# Designing a minibinder against a KTSC domain-containing protein

The target was a KTSC domain-containing protein.

Target sequence: MKRRRVDSSVLSSVGYDDHGTLEVEFVSGNVYRYLLVPRRVHDELLAAPSIGSYFNAHVRDEFRHVRVADR

Starting minibinder: MMSLKELIEFLKRELEESSDPREILRRIERKAKENGIKAEVKKLKNKNSWILKIEMRDNGKEYEASAIAKFDSEEALMEMLRQIVELLKLLQ

Predicted complex (target, then binder):
Amino acid sequence: MKRRRVDSSVLSSVGYDDHGTLEVEFVSGNVYRYLLVPRRVHDELLAAPSIGSYFNAHVRDEFRHVRVADR
Amino acid sequence: MMSLKELIEFLKRELEESSDPREILRRIERKAKENGIKAEVKKLKNKNSWILKIEMRDNGKEYEASAIAKFDSEEALMEMLRQIVELLKLLQ
Repeated sequence: MKRRRVDSSVLSSVGYDDHGTLEVEFVSGNVYRYLLVPRRVHDELLAAPSIGSYFNAHVRDEFRHVRVADR
Repeated sequence: MMSLKELIEFLKRELEESSDPREILRRIERKAKENGIKAEVKKLKNKNSWILKIEMRDNGKEYEASAIAKFDSEEALMEMLRQIVELLKLLQ
């Protein structure tokens, strides 16, 4: 999945695919996949005045996710 | 030293053998503690919802999966437990 850099103190990059997977890279370098995220939520995240605040308020605890830290 | 596969099998057995999600959660927390696996169950103050997060290491890799119950009901908690099993399978 392609990610693009974002201006945030929380996230380094964000990607989204046609299956509803929102992939986020935290500034720590960890990568998470949030599943079944509506495209509207992805679009609102990227348009938010603070991408980090939007993520914490509307994504982090609203959608199931996975991480594998072997990279 | 429990593998990801062994954890998945344990969870599947608990879901087959019990209809009480709070007892299953207690058994998960105990089993995880016995095996050095981090299993966090927390209730979100503002949302009447629950999160189950599992963090473990297997064969040198770190795994994390998180599932959510959107309501504080036994049915929603059971669905959360089924979700965590499916999420862990994706990590295999």

All structures and effects described here came from computation, and none was measured in an experiment.

## The binder's sheet and its surroundings

The first round introduced I51V into the binder's second strand, and the variant ranked about level with the starting design. The start had no reliably predicted placement on the target, and V51, one methyl group smaller than isoleucine, made no consistent contact. The mutation was not kept.

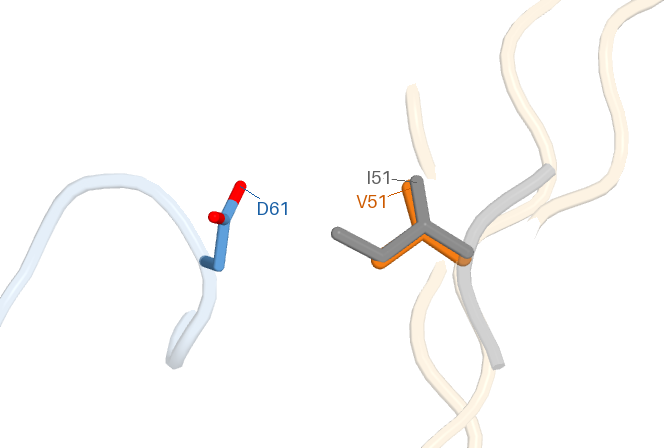
Binder I51V near target D61, with the old side chain in gray, the new one in orange and the target in blue, as in all close-ups. These views use one predicted model apiece and draw its polar contacts as dashes; some don't hold up in repeat predictions, and the text doesn't count them.

K70N, in a binder loop, was computed to be essentially neutral. It removed a positive charge, and the asparagine found no lasting partner on the target. K70 stayed.

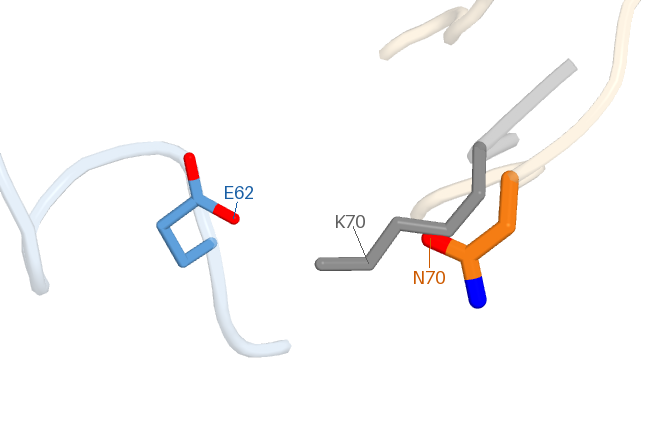
Binder K70N near target E62.

The third round combined I51K/A65R/L87D, and the predicted effect was negative. Charges replaced nonpolar residues in the second strand, third strand and third helix. Neither this variant nor the start docked convincingly, so contacts could not explain the decline.

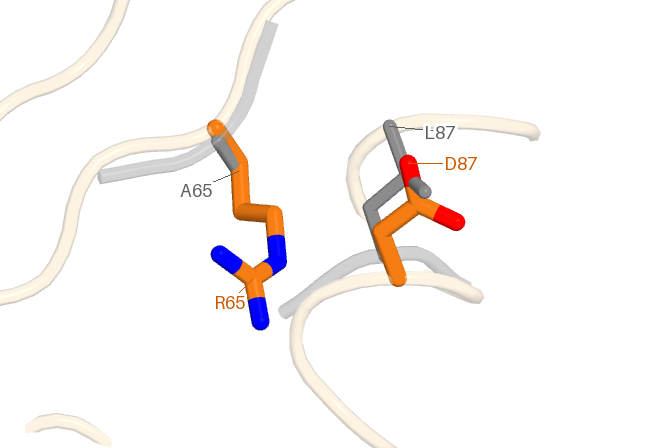
Binder L87D and A65R, with the old binder laid onto the new pose and no target residue close enough to draw.

E62F/S66Q/L87W scored below the starting design. It placed two large aromatic groups in the third strand and third helix and lengthened residue 66. The docking remained uncertain, and no single mutation could be blamed.

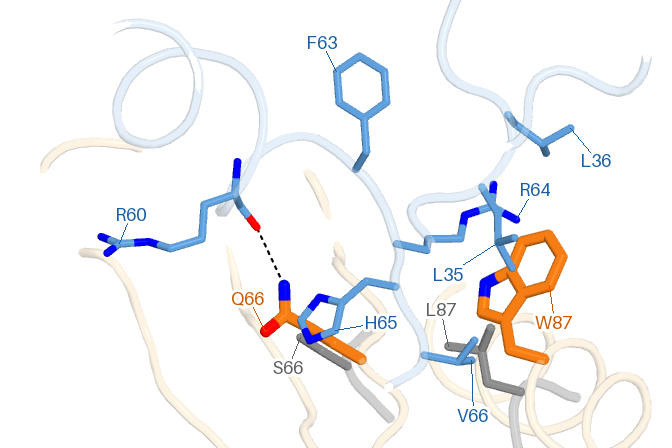
Binder S66Q and L87W with target L35, L36, R60 and F63 to V66.

## The third strand near target Y32 and R67

Y63R ranked far higher than the start and became the best design so far. The complex now had a defined arrangement, with the binder's third strand paired against the target strand spanning H65 to R67. Yet R63 itself made no persistent target contact. Replacing the aromatic ring with a flexible, charged side chain may have helped indirectly, through the strand's shape or presentation.

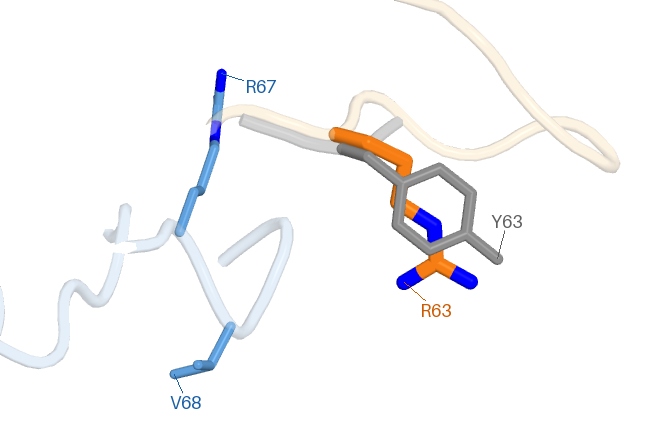
Binder Y63R near target R67 and V68.

Next came E64Q, which was expected to be a much weaker binder than the best design so far. Binder E64 had hydrogen-bonded to target Y32, rested against Y32 and R67, and shared a backbone hydrogen bond with R67. Glutamine preserved all of this, so the contacts did not explain the loss. A negative charge near the target's arginine may have mattered even without a salt bridge.

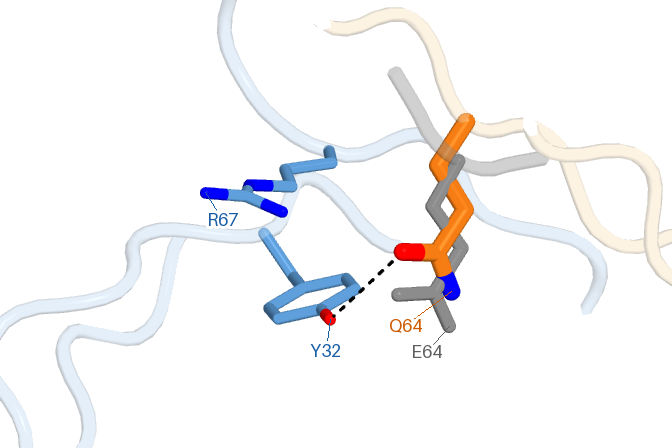
Binder E64Q with target Y32 and R67.

The binder mutation E62D was computed to be unfavorable. Glutamate had formed a salt bridge with target R67. The shorter aspartate retained it but also lay close to target D70, where repulsion between the two acids plausibly imposed a cost.

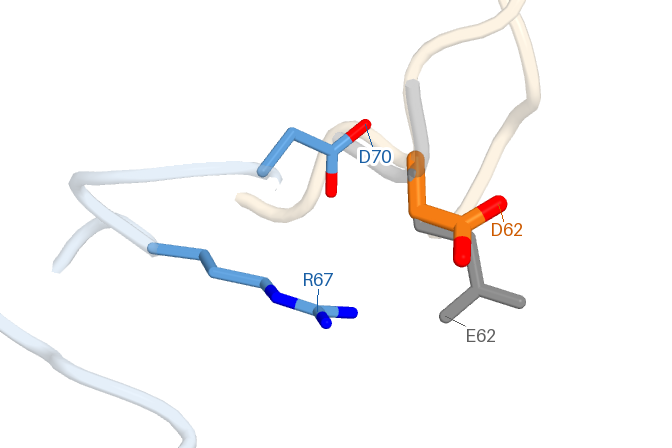
Binder E62D with target R67 and D70.

E62R, at the same position, scored about even with the best design so far. Arginine gave up the salt bridge and lay against target R67 despite their like charges. That packing may have compensated, or the bridge may have contributed little. Binder E62 was retained.

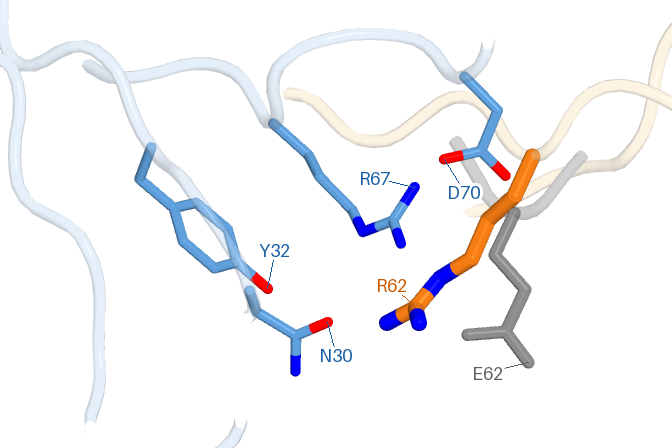
Binder E62R with target N30, Y32, R67 and D70.

## The third helix and the adjoining strands

For L90D, in the binder's third helix, the predicted effect was strongly negative. L90 had only grazed target L35, yet with aspartate the complex lost its defined arrangement. So light a contact hardly accounted for this, and the leucine may also have supported the binder's own fold.

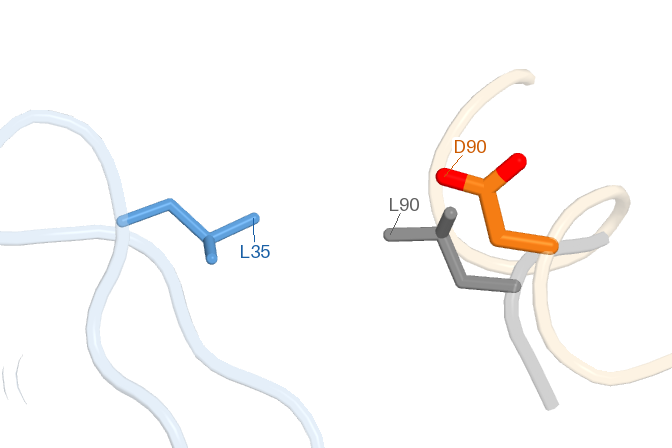
Binder L90D near target L35.

L44I/A67F/L90I ranked far lower than the best design so far. Binder L44 had rested against target D61, while A67 and L90 had brushed target R64 and L35. The variant could no longer be placed reliably. The bulky phenylalanine or the altered branching at either leucine could have disturbed the fit, but this round did not separate them.

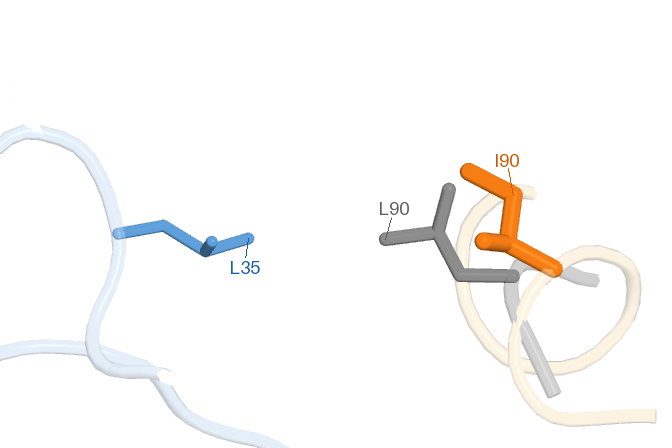
Binder L90I near target L35, with the variant laid onto the earlier design's pose.

A67V alone was computed to be highly unfavorable. The alanine had made only glancing contact with target R64, and valine left the docking uncertain. Although valine generally suits a β-strand, this site appeared to have little room for anything larger than a methyl group, which may also have hurt the phenylalanine variant.

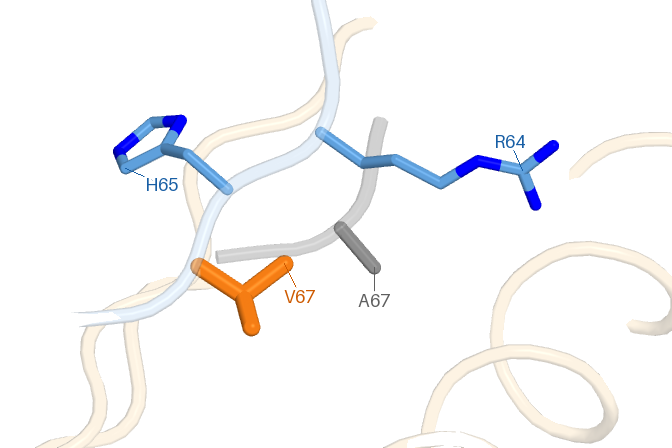
Binder A67V with target R64 and H65, the variant laid onto the earlier design's pose.

The following round made E17K/E64A/S66A, which scored far below the best design so far. Binder E17, in the first helix, had no regular target partner. E64 had engaged target Y32 and R67, and S66 had met target H65 through packing and both backbone and side-chain hydrogen bonds. The variant had no dependable placement. Given the E64Q result, losing the glutamate was a likely contributor.

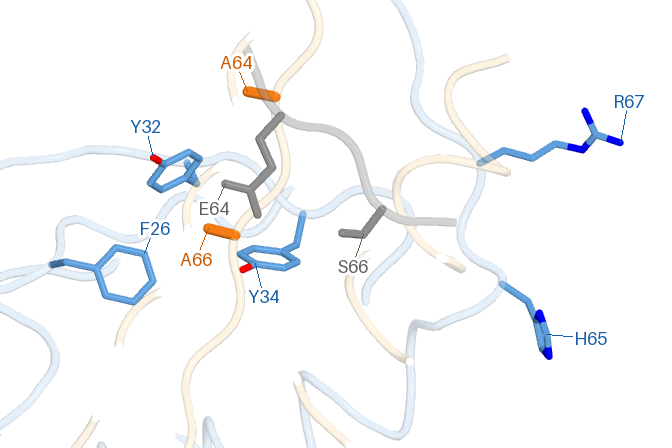
Binder E64A and S66A with target F26, Y32, Y34, H65 and R67.

With E64R, the design was expected to be a far weaker binder. A positive side chain replaced the acid that had sat against target Y32 and R67, and the defined binding mode disappeared. Every replacement tried at position 64 had removed the negative charge and fared badly, suggesting that this part of the target favored an acid.

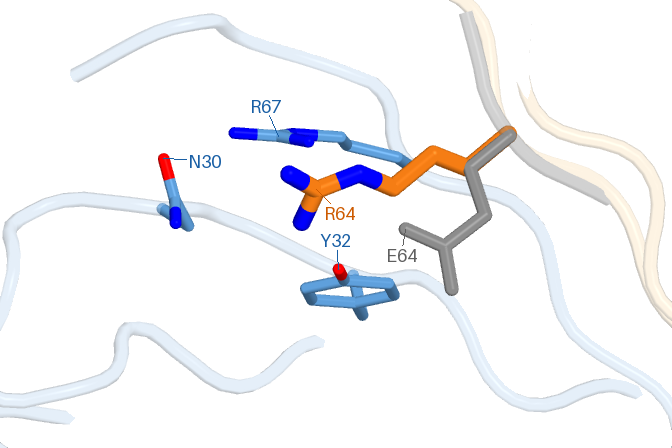
Binder E64R with target N30, Y32 and R67, the variant laid onto the earlier design's pose.

The predicted effect of I51V/L90S/L91Q was strongly negative. Binder I51 and L90 had lightly touched target D61 and L35, and L91 had packed against target V66. After the mutations, the model settled on no clear complex. Making two helix leucines polar probably eroded a hydrophobic patch, though the individual contributions were unresolved.

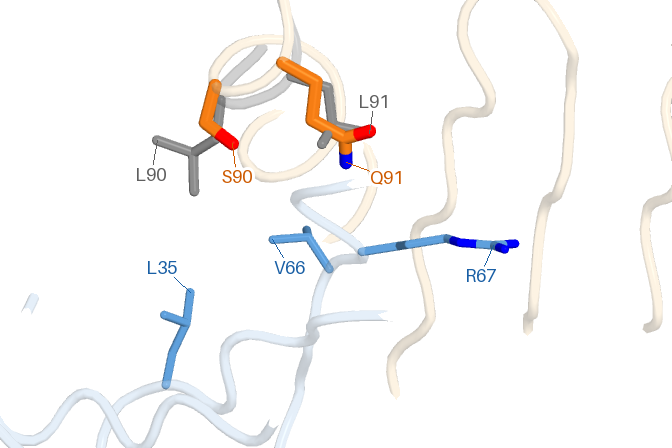
Binder L91Q and L90S with target L35, V66 and R67, the variant laid onto the earlier design's pose.

## The strands facing target D61 to H65

S66A, made on its own, was computed to be favorable and was carried forward alongside Y63R. Alanine gave up the serine's side-chain hydrogen bond to target H65 but kept the backbone bond and the packing. The hydroxyl was therefore dispensable, perhaps because its bond did not repay the cost of shedding water. This also made S66A an unlikely cause of the decline with E17K/E64A/S66A.

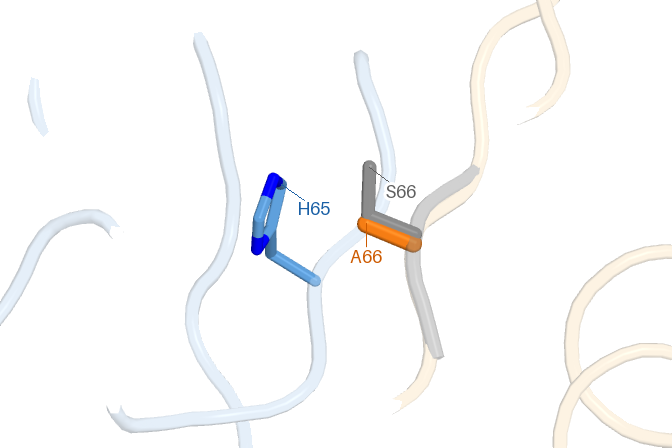
Binder S66A with target H65.

A67G ranked lower than this new best design. Glycine still grazed target R64, so the contacts offered no explanation. Its flexibility may have loosened the strand, or the missing methyl may have left a gap. Alanine thus outperformed both its smaller and its larger replacements.

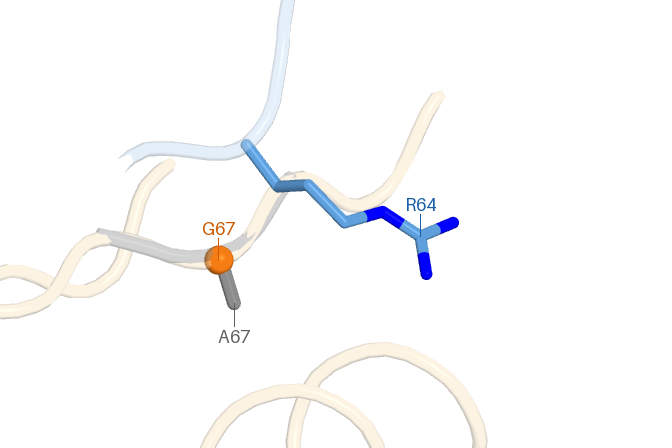
Binder A67G near target R64.

I51K/A66N/E79D scored above the best design so far, and all three mutations were kept. Binder I51 had merely packed against target D61, whereas K51 formed a salt bridge with it. N66 restored a side-chain hydrogen bond to target H65 while preserving the backbone bond and packing. D79, like E79 before it, had no stable target contact. Elsewhere, binder I68 gained packing against target D61, and binder K47 lost its packing against target E62.

The two new polar interactions were plausible sources of the gain, but neither was tested alone. I51K had also appeared in the unfavorable third round, with different companions and before the binder had a defined placement.

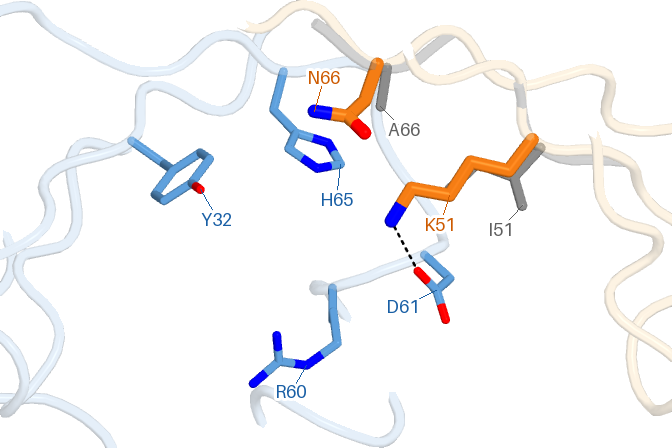
Binder A66N and I51K with target Y32, R60, D61 and H65.

N66L was expected to be a much weaker binder than that design. Leucine kept the backbone bond and packing with target H65 but could not make the side-chain hydrogen bond. Binder L44 and I68 also lost contact with target D61, and binder K70 lost its hydrogen bond to the backbone of target E62. Since alanine had done well without a side-chain bond, the likelier cause was that leucine's nonpolar bulk shifted the binder away from the target's loop.

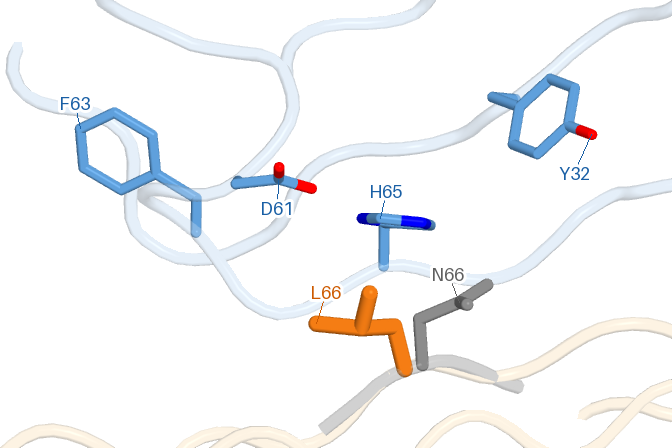
Binder N66L with target Y32, D61, F63 and H65.

## The interface as a whole

The best design overall carried I51K/Y63R/S66N/E79D relative to the start. It ranked far higher than the starting design, and its interface was predicted with confidence.

Final sequence: MMSLKELIEFLKRELEESSDPREILRRIERKAKENGIKAEVKKLKNKNSWKLKIEMRDNGKEREANAIAKFDSEEALMDMLRQIVELLKLLQ

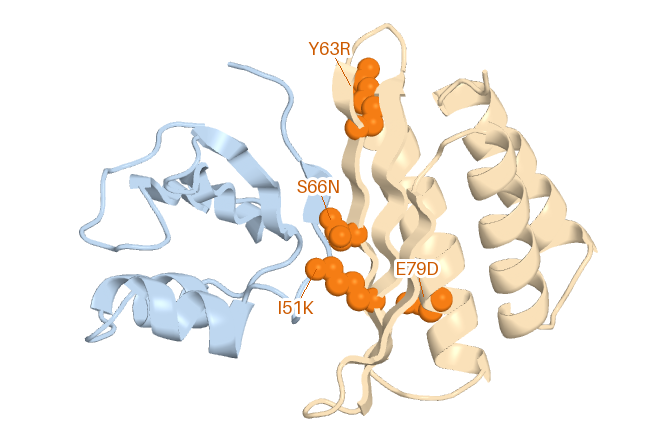
The final complex, with the target in pale blue, the binder in pale orange and the side chains that differ from the start as orange spheres.

The predictions favored a binder that paired a strand with target H65 to R67 through backbone hydrogen bonds from positions 64 and 66. Position 64 called for glutamate, set against target Y32 and R67. Position 66 suited alanine or asparagine beside target H65, and position 67 suited alanine. Arginine in place of tyrosine at 63 gave the one large gain, despite lacking a consistent target contact.

The target's acidic loop was met by lysines in the favored design. Binder K51 formed a salt bridge with target D61, and binder K47 and K70 did so with target E62, while also hydrogen-bonding to the backbones of target A57 and E62, respectively. Binder L44 and I68 packed against target D61, with I68 also reaching F63. From the third helix, binder Q83 and L87 lay against target R64, and L87 and L91 covered target V66.

The predictions argued against removing the acid at binder position 64, placing leucine at 66, enlarging or removing the methyl at 67, shortening the acid at 62 near target D70, and making the leucine-rich end of the third helix polar.